# Refining a nanobody against a bacterial YjdM domain protein

The starting nanobody covers a mixed surface on a bacterial YjdM C-terminal domain-containing protein, with charged and nonpolar side chains spread across strands and loops. Both the structures and the binding outcomes here are computed, not measured.

Target: MSVLMIYKERACAPHMRQERNDVTDEIIVKDSNGARLADGDDVTLIKDLKVKGTSETLKRGTLVRNIRLTDAPGEIECSTKQVKGLVLKTEFLKKA

Starting nanobody: QVQLQESGGGLVQAGGSLRLSCAASGRTSDIIAMGWFRQAPGKEREFVAAIYWNTGYTKYVDSVKGRFTISRDNSKNTVYLEMNSLKPEDTAVYYCGARVELYPGRYSESGYDYWGQGTQVTVSS

In silico complex, binder last:
Amino acid sequence: MSVLMIYKERACAPHMRQERNDVTDEIIVKDSNGARLADGDDVTLIKDLKVKGTSETLKRGTLVRNIRLTDAPGEIECSTKQVKGLVLKTEFLKKA
Amino acid sequence: QVQLQESGGGLVQAGGSLRLSCAASGRTSDIIAMGWFRQAPGKEREFVAAIYWNTGYTKYVDSVKGRFTISRDNSKNTVYLEMNSLKPEDTAVYYCGARVELYPGRYSESGYDYWGQGTQVTVSS
Repeated sequence: MSVLMIYKERACAPHMRQERNDVTDEIIVKDSNGARLADGDDVTLIKDLKVKGTSETLKRGTLVRNIRLTDAPGEIECSTKQVKGLVLKTEFLKKA
Repeated sequence: QVQLQESGGGLVQAGGSLRLSCAASGRTSDIIAMGWFRQAPGKEREFVAAIYWNTGYTKYVDSVKGRFTISRDNSKNTVYLEMNSLKPEDTAVYYCGARVELYPGRYSESGYDYWGQGTQVTVSS
């Protein structure tokens, strides 16, 4: 697996590790139907979702591309045309 | 390119408060989230808090919930960490990080793309 660590160059800062060993990430993220999700997957919304902190509503059936897994199994990170840096709960998603 | 500059660290007595700041400069329009990590001597890094730039959605490690508050001022490209009820175990170097737009498929990671130099927080008993 090619992994770009979360740490970047810090002139005097201690090293910060993304992973403590070479073991594969064991967090499994599933959509509302139990299908496994991975970085780069596309998903669709199974219901209208009001985006908290904005005036935007994402409609049922909206295609969301290129998701990113987080450190929590019930959510994914994504961007839509309307909102960059959005976190969605996987219970509202279906793998496309 | 994003550059991050932390400030606001220092020495404080247990029960006291500090406010950390992290100013972002450069190509800040690409930022989707900013956060704080900390590292105590001899320990691994620890996530503290994050805030998503456009929604204000926040995340915290359990040990700081109710004591720390992350916030943002988008007009100044700055994120803050207000630390209250500080304990000696909060002593660490605090690092600010920024996450920029997703890069699909290439990076199976949850990390941050840019980091500041760190600011020392020392809580005396």

Numbering runs sequentially along each chain, not by an antibody scheme. Initially, the nanobody's CDR2 loop rests on target Glu77, Gly85 and Val87, while CDR3 pairs charges with target Glu77 and Lys84. Every change is made in the nanobody, starting from the best design so far.

## Round 1: Ile32 and Leu102

Serine in place of Ile32 (CDR1), with tryptophan in place of Leu102 (CDR3), gives a poorer predicted binder. Ile32 originally packs against target Glu77 and Gly85, while Leu102 grazes target Asn66 and Arg68. The variant cannot be placed reliably, and neither change can be singled out.

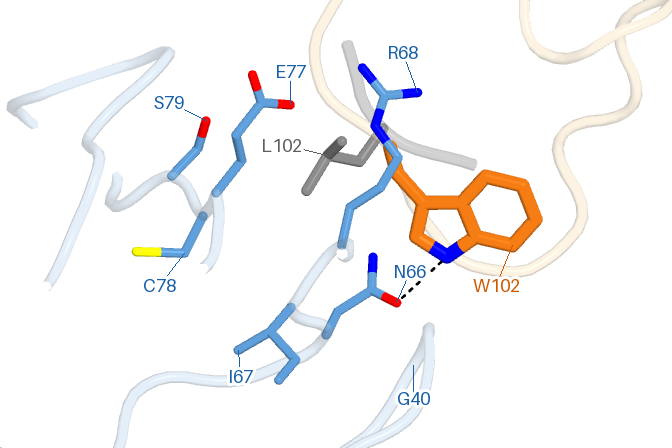
Tryptophan (orange) in place of Leu102 (gray), with target residues in blue, including Asn66, Arg68 and Glu77. Throughout, dashed lines are the polar contacts of just the one model drawn; the text follows the consensus of the predictions, so the two can differ.

## Round 2: Gly111

With arginine in place of Gly111 in CDR3, the nanobody is predicted to bind much more tightly. Glycine offers a backbone hydrogen bond to target Arg68; arginine instead forms a salt bridge with target Glu77, in a different binding pose. Charge pairing and repositioning may both contribute. This becomes the best design so far.

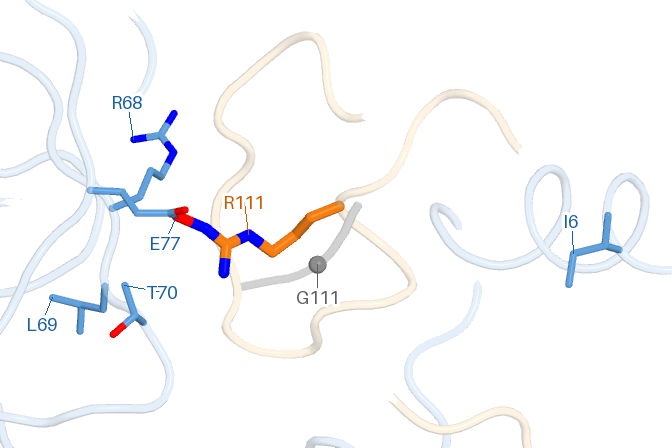
Arginine in place of Gly111, with target Arg68, Thr70 and Glu77.

## Round 3: Arg106

Serine in place of Arg106 in CDR3 makes a much poorer predicted binder. Arginine hydrogen-bonds to the backbone of target Ile27 and lies against Ile27, Leu69 and Thr70. Serine, probably too short, holds no lasting contact. The pose moves, and nanobody Leu102 loses its backbone hydrogen bond to target Arg68.

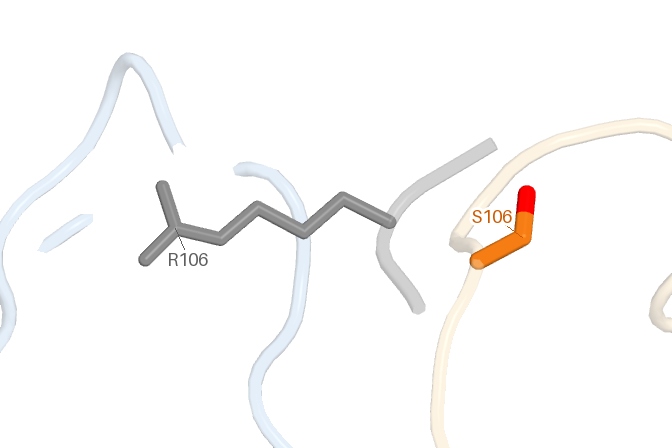
Serine in place of Arg106, the earlier binder overlaid on the new pose, with no target residue near enough to draw.

## Round 4: Tyr52

Predicted binding is far weaker with asparagine in place of Tyr52 in CDR2. Tyrosine hydrogen-bonds to target Glu77 and covers Glu77, Gly85 and Val87. No dependable pose emerges with asparagine, which may be too small to do both jobs.

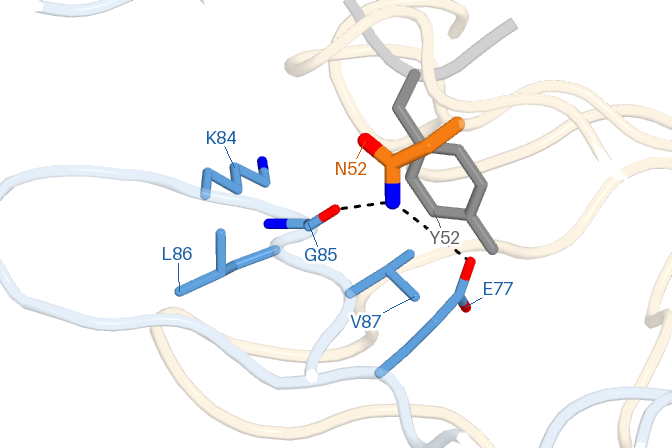
Asparagine in place of Tyr52, with target Glu77, Gly85 and Val87.

## Round 5: Asp113

Tryptophan in place of Asp113 in CDR3 is predicted to bind much more weakly. The aspartate has no consistent target contact, and the variant's placement is uncertain, so contacts offer no explanation. The bulky ring might disturb the loop.

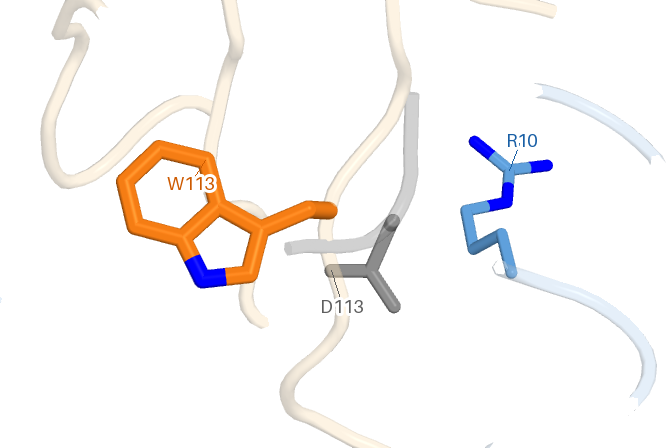
Tryptophan in place of Asp113, overlaid on the earlier pose, with target Arg10.

## Round 6: Arg106 and Tyr114

Tyrosine in place of Arg106 and aspartate in place of Tyr114, both in CDR3, yield a poorer predicted binder. Tyr106 merely brushes target Asn66, and position 114 stays unengaged. The shifted nanobody gains hydrogen bonds to target Ser79 and Asn66, but its Leu102 loses hold of target Arg68, Glu77 and Cys78, and its Arg99 nears the like-charged Arg68.

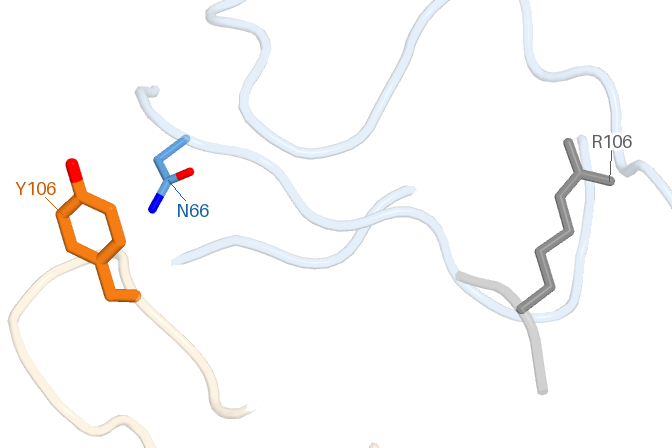
Tyrosine in place of Arg106, the earlier binder overlaid on the new pose, with target Asn66.

## Round 7: Gly105

Glutamate in place of Gly105 in CDR3 greatly weakens predicted binding. Glycine's backbone hydrogen bond to target Asp39 disappears, glutamate finds no stable partner, and neighboring Pro104 leaves target Arg68 as the pose shifts. Added bulk, or negative charge near Asp39, could be responsible.

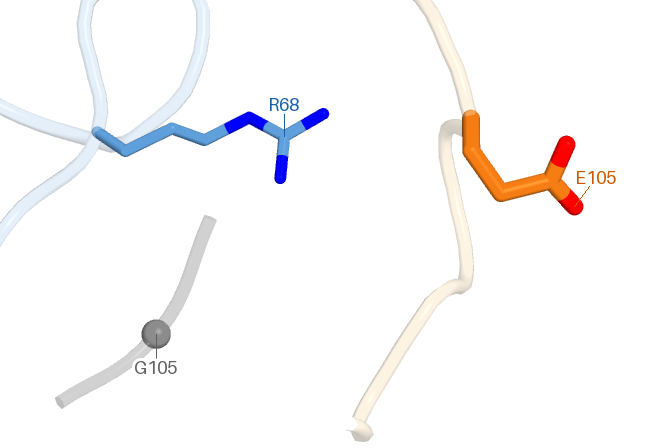
Glutamate in place of Gly105, the earlier binder overlaid on the new pose, with target Arg68.

## Round 8: Ile32 and Ser108

Valine in place of Ile32, with alanine in place of Ser108 (CDR3), leaves predicted binding about the same. Despite a shifted pose, valine rests on target Lys84 as isoleucine does, and position 108 remains uninvolved. These conservative changes are not carried forward.

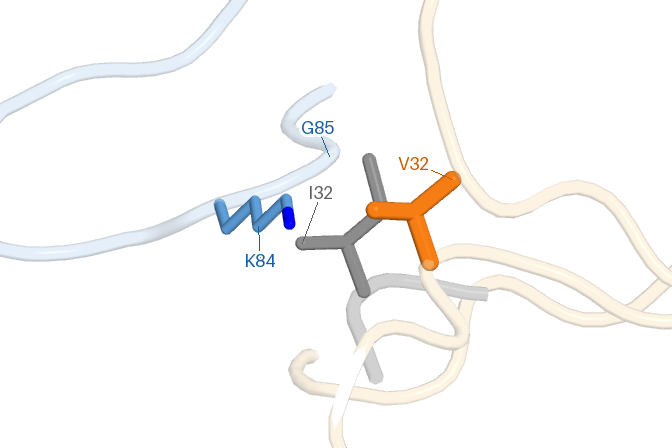
Valine in place of Ile32, with target Lys84 and Gly85.

## Round 9: Ser110 and Arg111

With glycine in place of Ser110 and leucine in place of Arg111, both in CDR3, the nanobody is a far poorer predicted binder. Previously unengaged, position 110 now skims target Met16. Leucine packs against target Thr70 and Asp71 but cannot form arginine's salt bridge. Nanobody Leu102 and Arg106 also lose their hydrogen bonds as the pose moves. The lost charge is a plausible, untested cause.

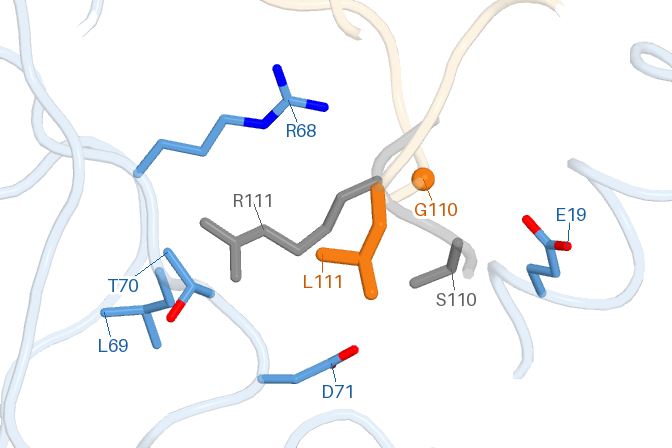
Leucine in place of Arg111 and glycine in place of Ser110, the earlier binder overlaid on the new pose, with target Thr70 and Asp71.

## Round 10: Tyr114

On its own, aspartate in place of Tyr114 makes little difference to predicted binding and is not kept. Neither residue touches the target consistently. This points to the change at Arg106 as the likely source of the loss in round 6.

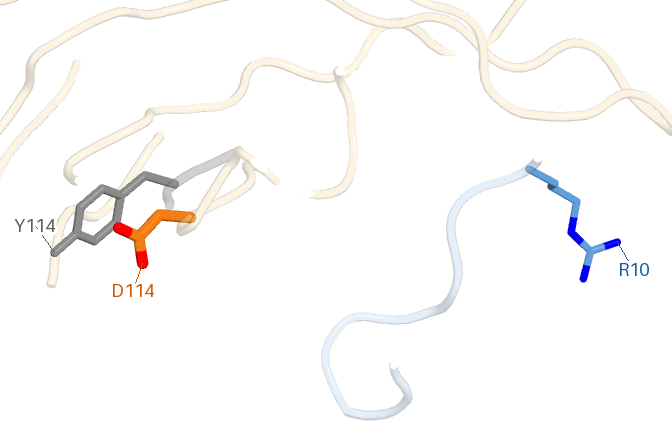
Aspartate in place of Tyr114, with target Arg10.

## Round 11: Thr55

Isoleucine in place of Thr55 in CDR2 is predicted to bind more weakly. Threonine sits lightly against target residues 51–54, Val83 and Leu86. Isoleucine packs against target Leu86 and Val87, a seemingly good nonpolar match, but the pose shifts. Perhaps this site favors a smaller side chain.

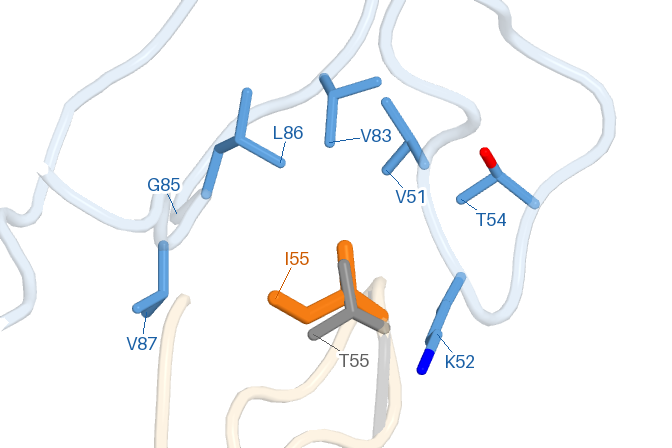
Isoleucine in place of Thr55, with target Val51, Leu86 and Val87.

## Round 12: Tyr52

A much poorer predicted binder results from histidine in place of Tyr52. Histidine keeps the hydrogen bond to target Glu77 and the packing against Glu77, Gly85 and Val87, while nanobody Arg106 gains a hydrogen bond to target Thr70's backbone. The contacts do not account for the loss.

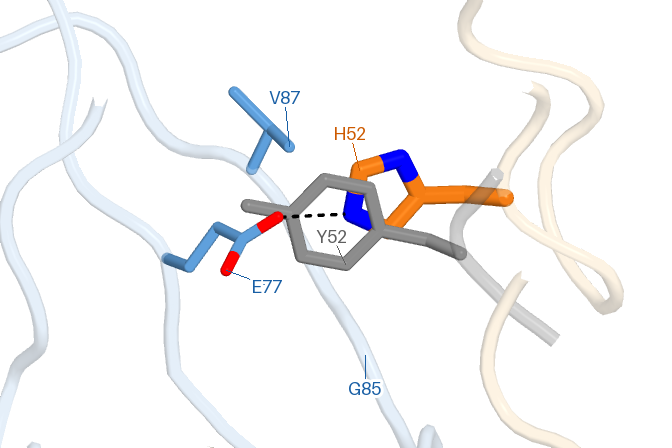
Histidine in place of Tyr52, with target Glu77, Gly85 and Val87.

## Round 13: Asn54 and Ser110

Isoleucine in place of Asn54 (CDR2), together with leucine in place of Ser110, is predicted to bind more tightly. Position 54 trades a hydrogen bond to target Lys84's backbone for nonpolar packing against Val83. Leu110 just reaches target Arg20, where serine had no regular partner. Either change could supply the gain, and both enter the best design so far.

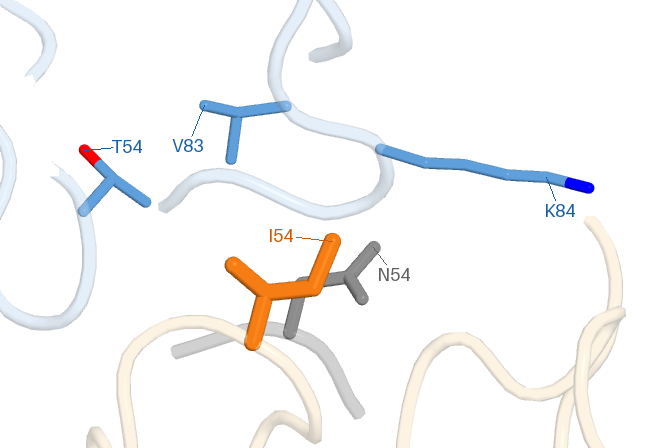
Isoleucine in place of Asn54, with target Val83 and Lys84.

## Round 14: Thr55 and Pro104

Glutamate in place of Thr55 and arginine in place of Pro104 (CDR3) sharply weaken predicted binding. Glutamate replaces light contacts with packing against target Leu86 and Val87 and a hydrogen bond to Val87's backbone. Proline rests on target Asp39 and Arg68, whereas arginine only grazes the like-charged Arg68. The pose moves, breaking nanobody Leu102's hydrogen bond and Arg111's salt bridge. Either change may be responsible.

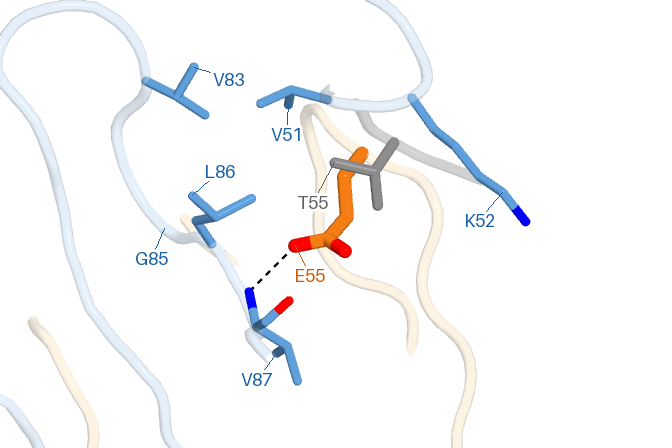
Glutamate in place of Thr55, with target Leu86 and Val87.

## Round 15: Ile32 and Leu102

With alanine in place of Ile32 and phenylalanine in place of Leu102, the nanobody is predicted to bind far more weakly. Alanine still meets target Lys84. Phenylalanine retains leucine's contacts and adds packing against target Arg68 and Gly85, in a shifted pose. The contacts leave the decline unexplained, although round 1 also pairs a smaller residue 32 with an aromatic residue 102.

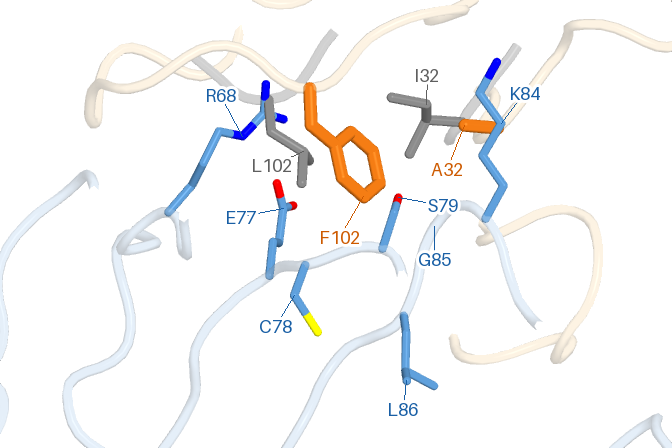
Phenylalanine in place of Leu102 and alanine in place of Ile32, with target Arg68, Glu77 and Lys84.

## Round 16: Tyr107

Histidine in place of Tyr107 in CDR3 gives a better predicted binder and is kept. Tyrosine scarcely reaches target Arg20; histidine nestles against target Tyr7 and Asp71 and hydrogen-bonds to Asp71. In the shifted pose, nanobody Ser29 and Glu109 gain hydrogen bonds to target Lys84 and Asp71, respectively. These gains apparently outweigh the lost salt bridges of nanobody Lys59 to target Asp71 and Arg111 to target Glu77.

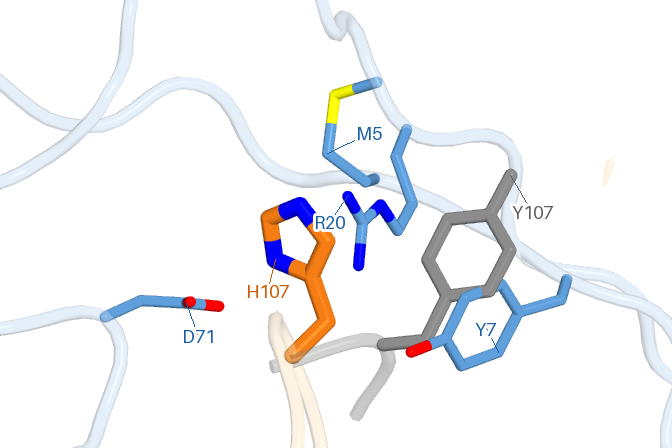
Histidine in place of Tyr107, the earlier binder overlaid on the new pose, with target Tyr7, Arg20 and Asp71.

## What this target wants from a binder

The best design overall carries Ile54, His107, Leu110 and Arg111. It has a confidently modelled interface and is predicted to bind far more tightly than the starting nanobody.

Final nanobody: QVQLQESGGGLVQAGGSLRLSCAASGRTSDIIAMGWFRQAPGKEREFVAAIYWITGYTKYVDSVKGRFTISRDNSKNTVYLEMNSLKPEDTAVYYCGARVELYPGRHSELRYDYWGQGTQVTVSS

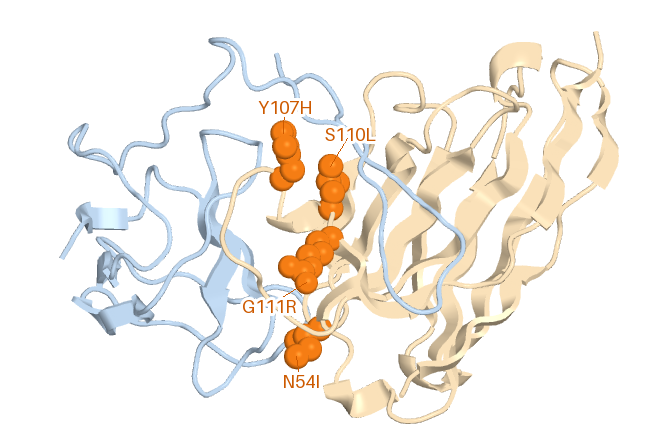
The final complex, target pale blue and nanobody pale orange, with changed side chains as orange spheres.

The predictions favor meeting target Glu75 and Glu77 with positive charges, nanobody Lys59 and Arg99, and with hydrogen-bonding aromatic rings, Tyr57 and Tyr52, which also cover target Val87. Branched nonpolar side chains at nanobody positions 32 and 54 suit target Lys84 and Val83.

In CDR3, the predictions favor Leu102, Pro104 and Gly105, which fit against target Arg68 and Asp39 using compact packing and backbone hydrogen bonds, and a histidine at 107 to engage target Asp71. Arginines at 106 and 111 are favored in earlier poses, though neither is a main contact in the final one.

The predictions argue against shrinking nanobody Tyr52, enlarging Thr55, putting glutamate at 105 or tryptophan at 113, and combining a small residue 32 with an aromatic residue 102. Extra contacts are no guarantee of tighter predicted binding, especially when the pose moves and existing ones are lost.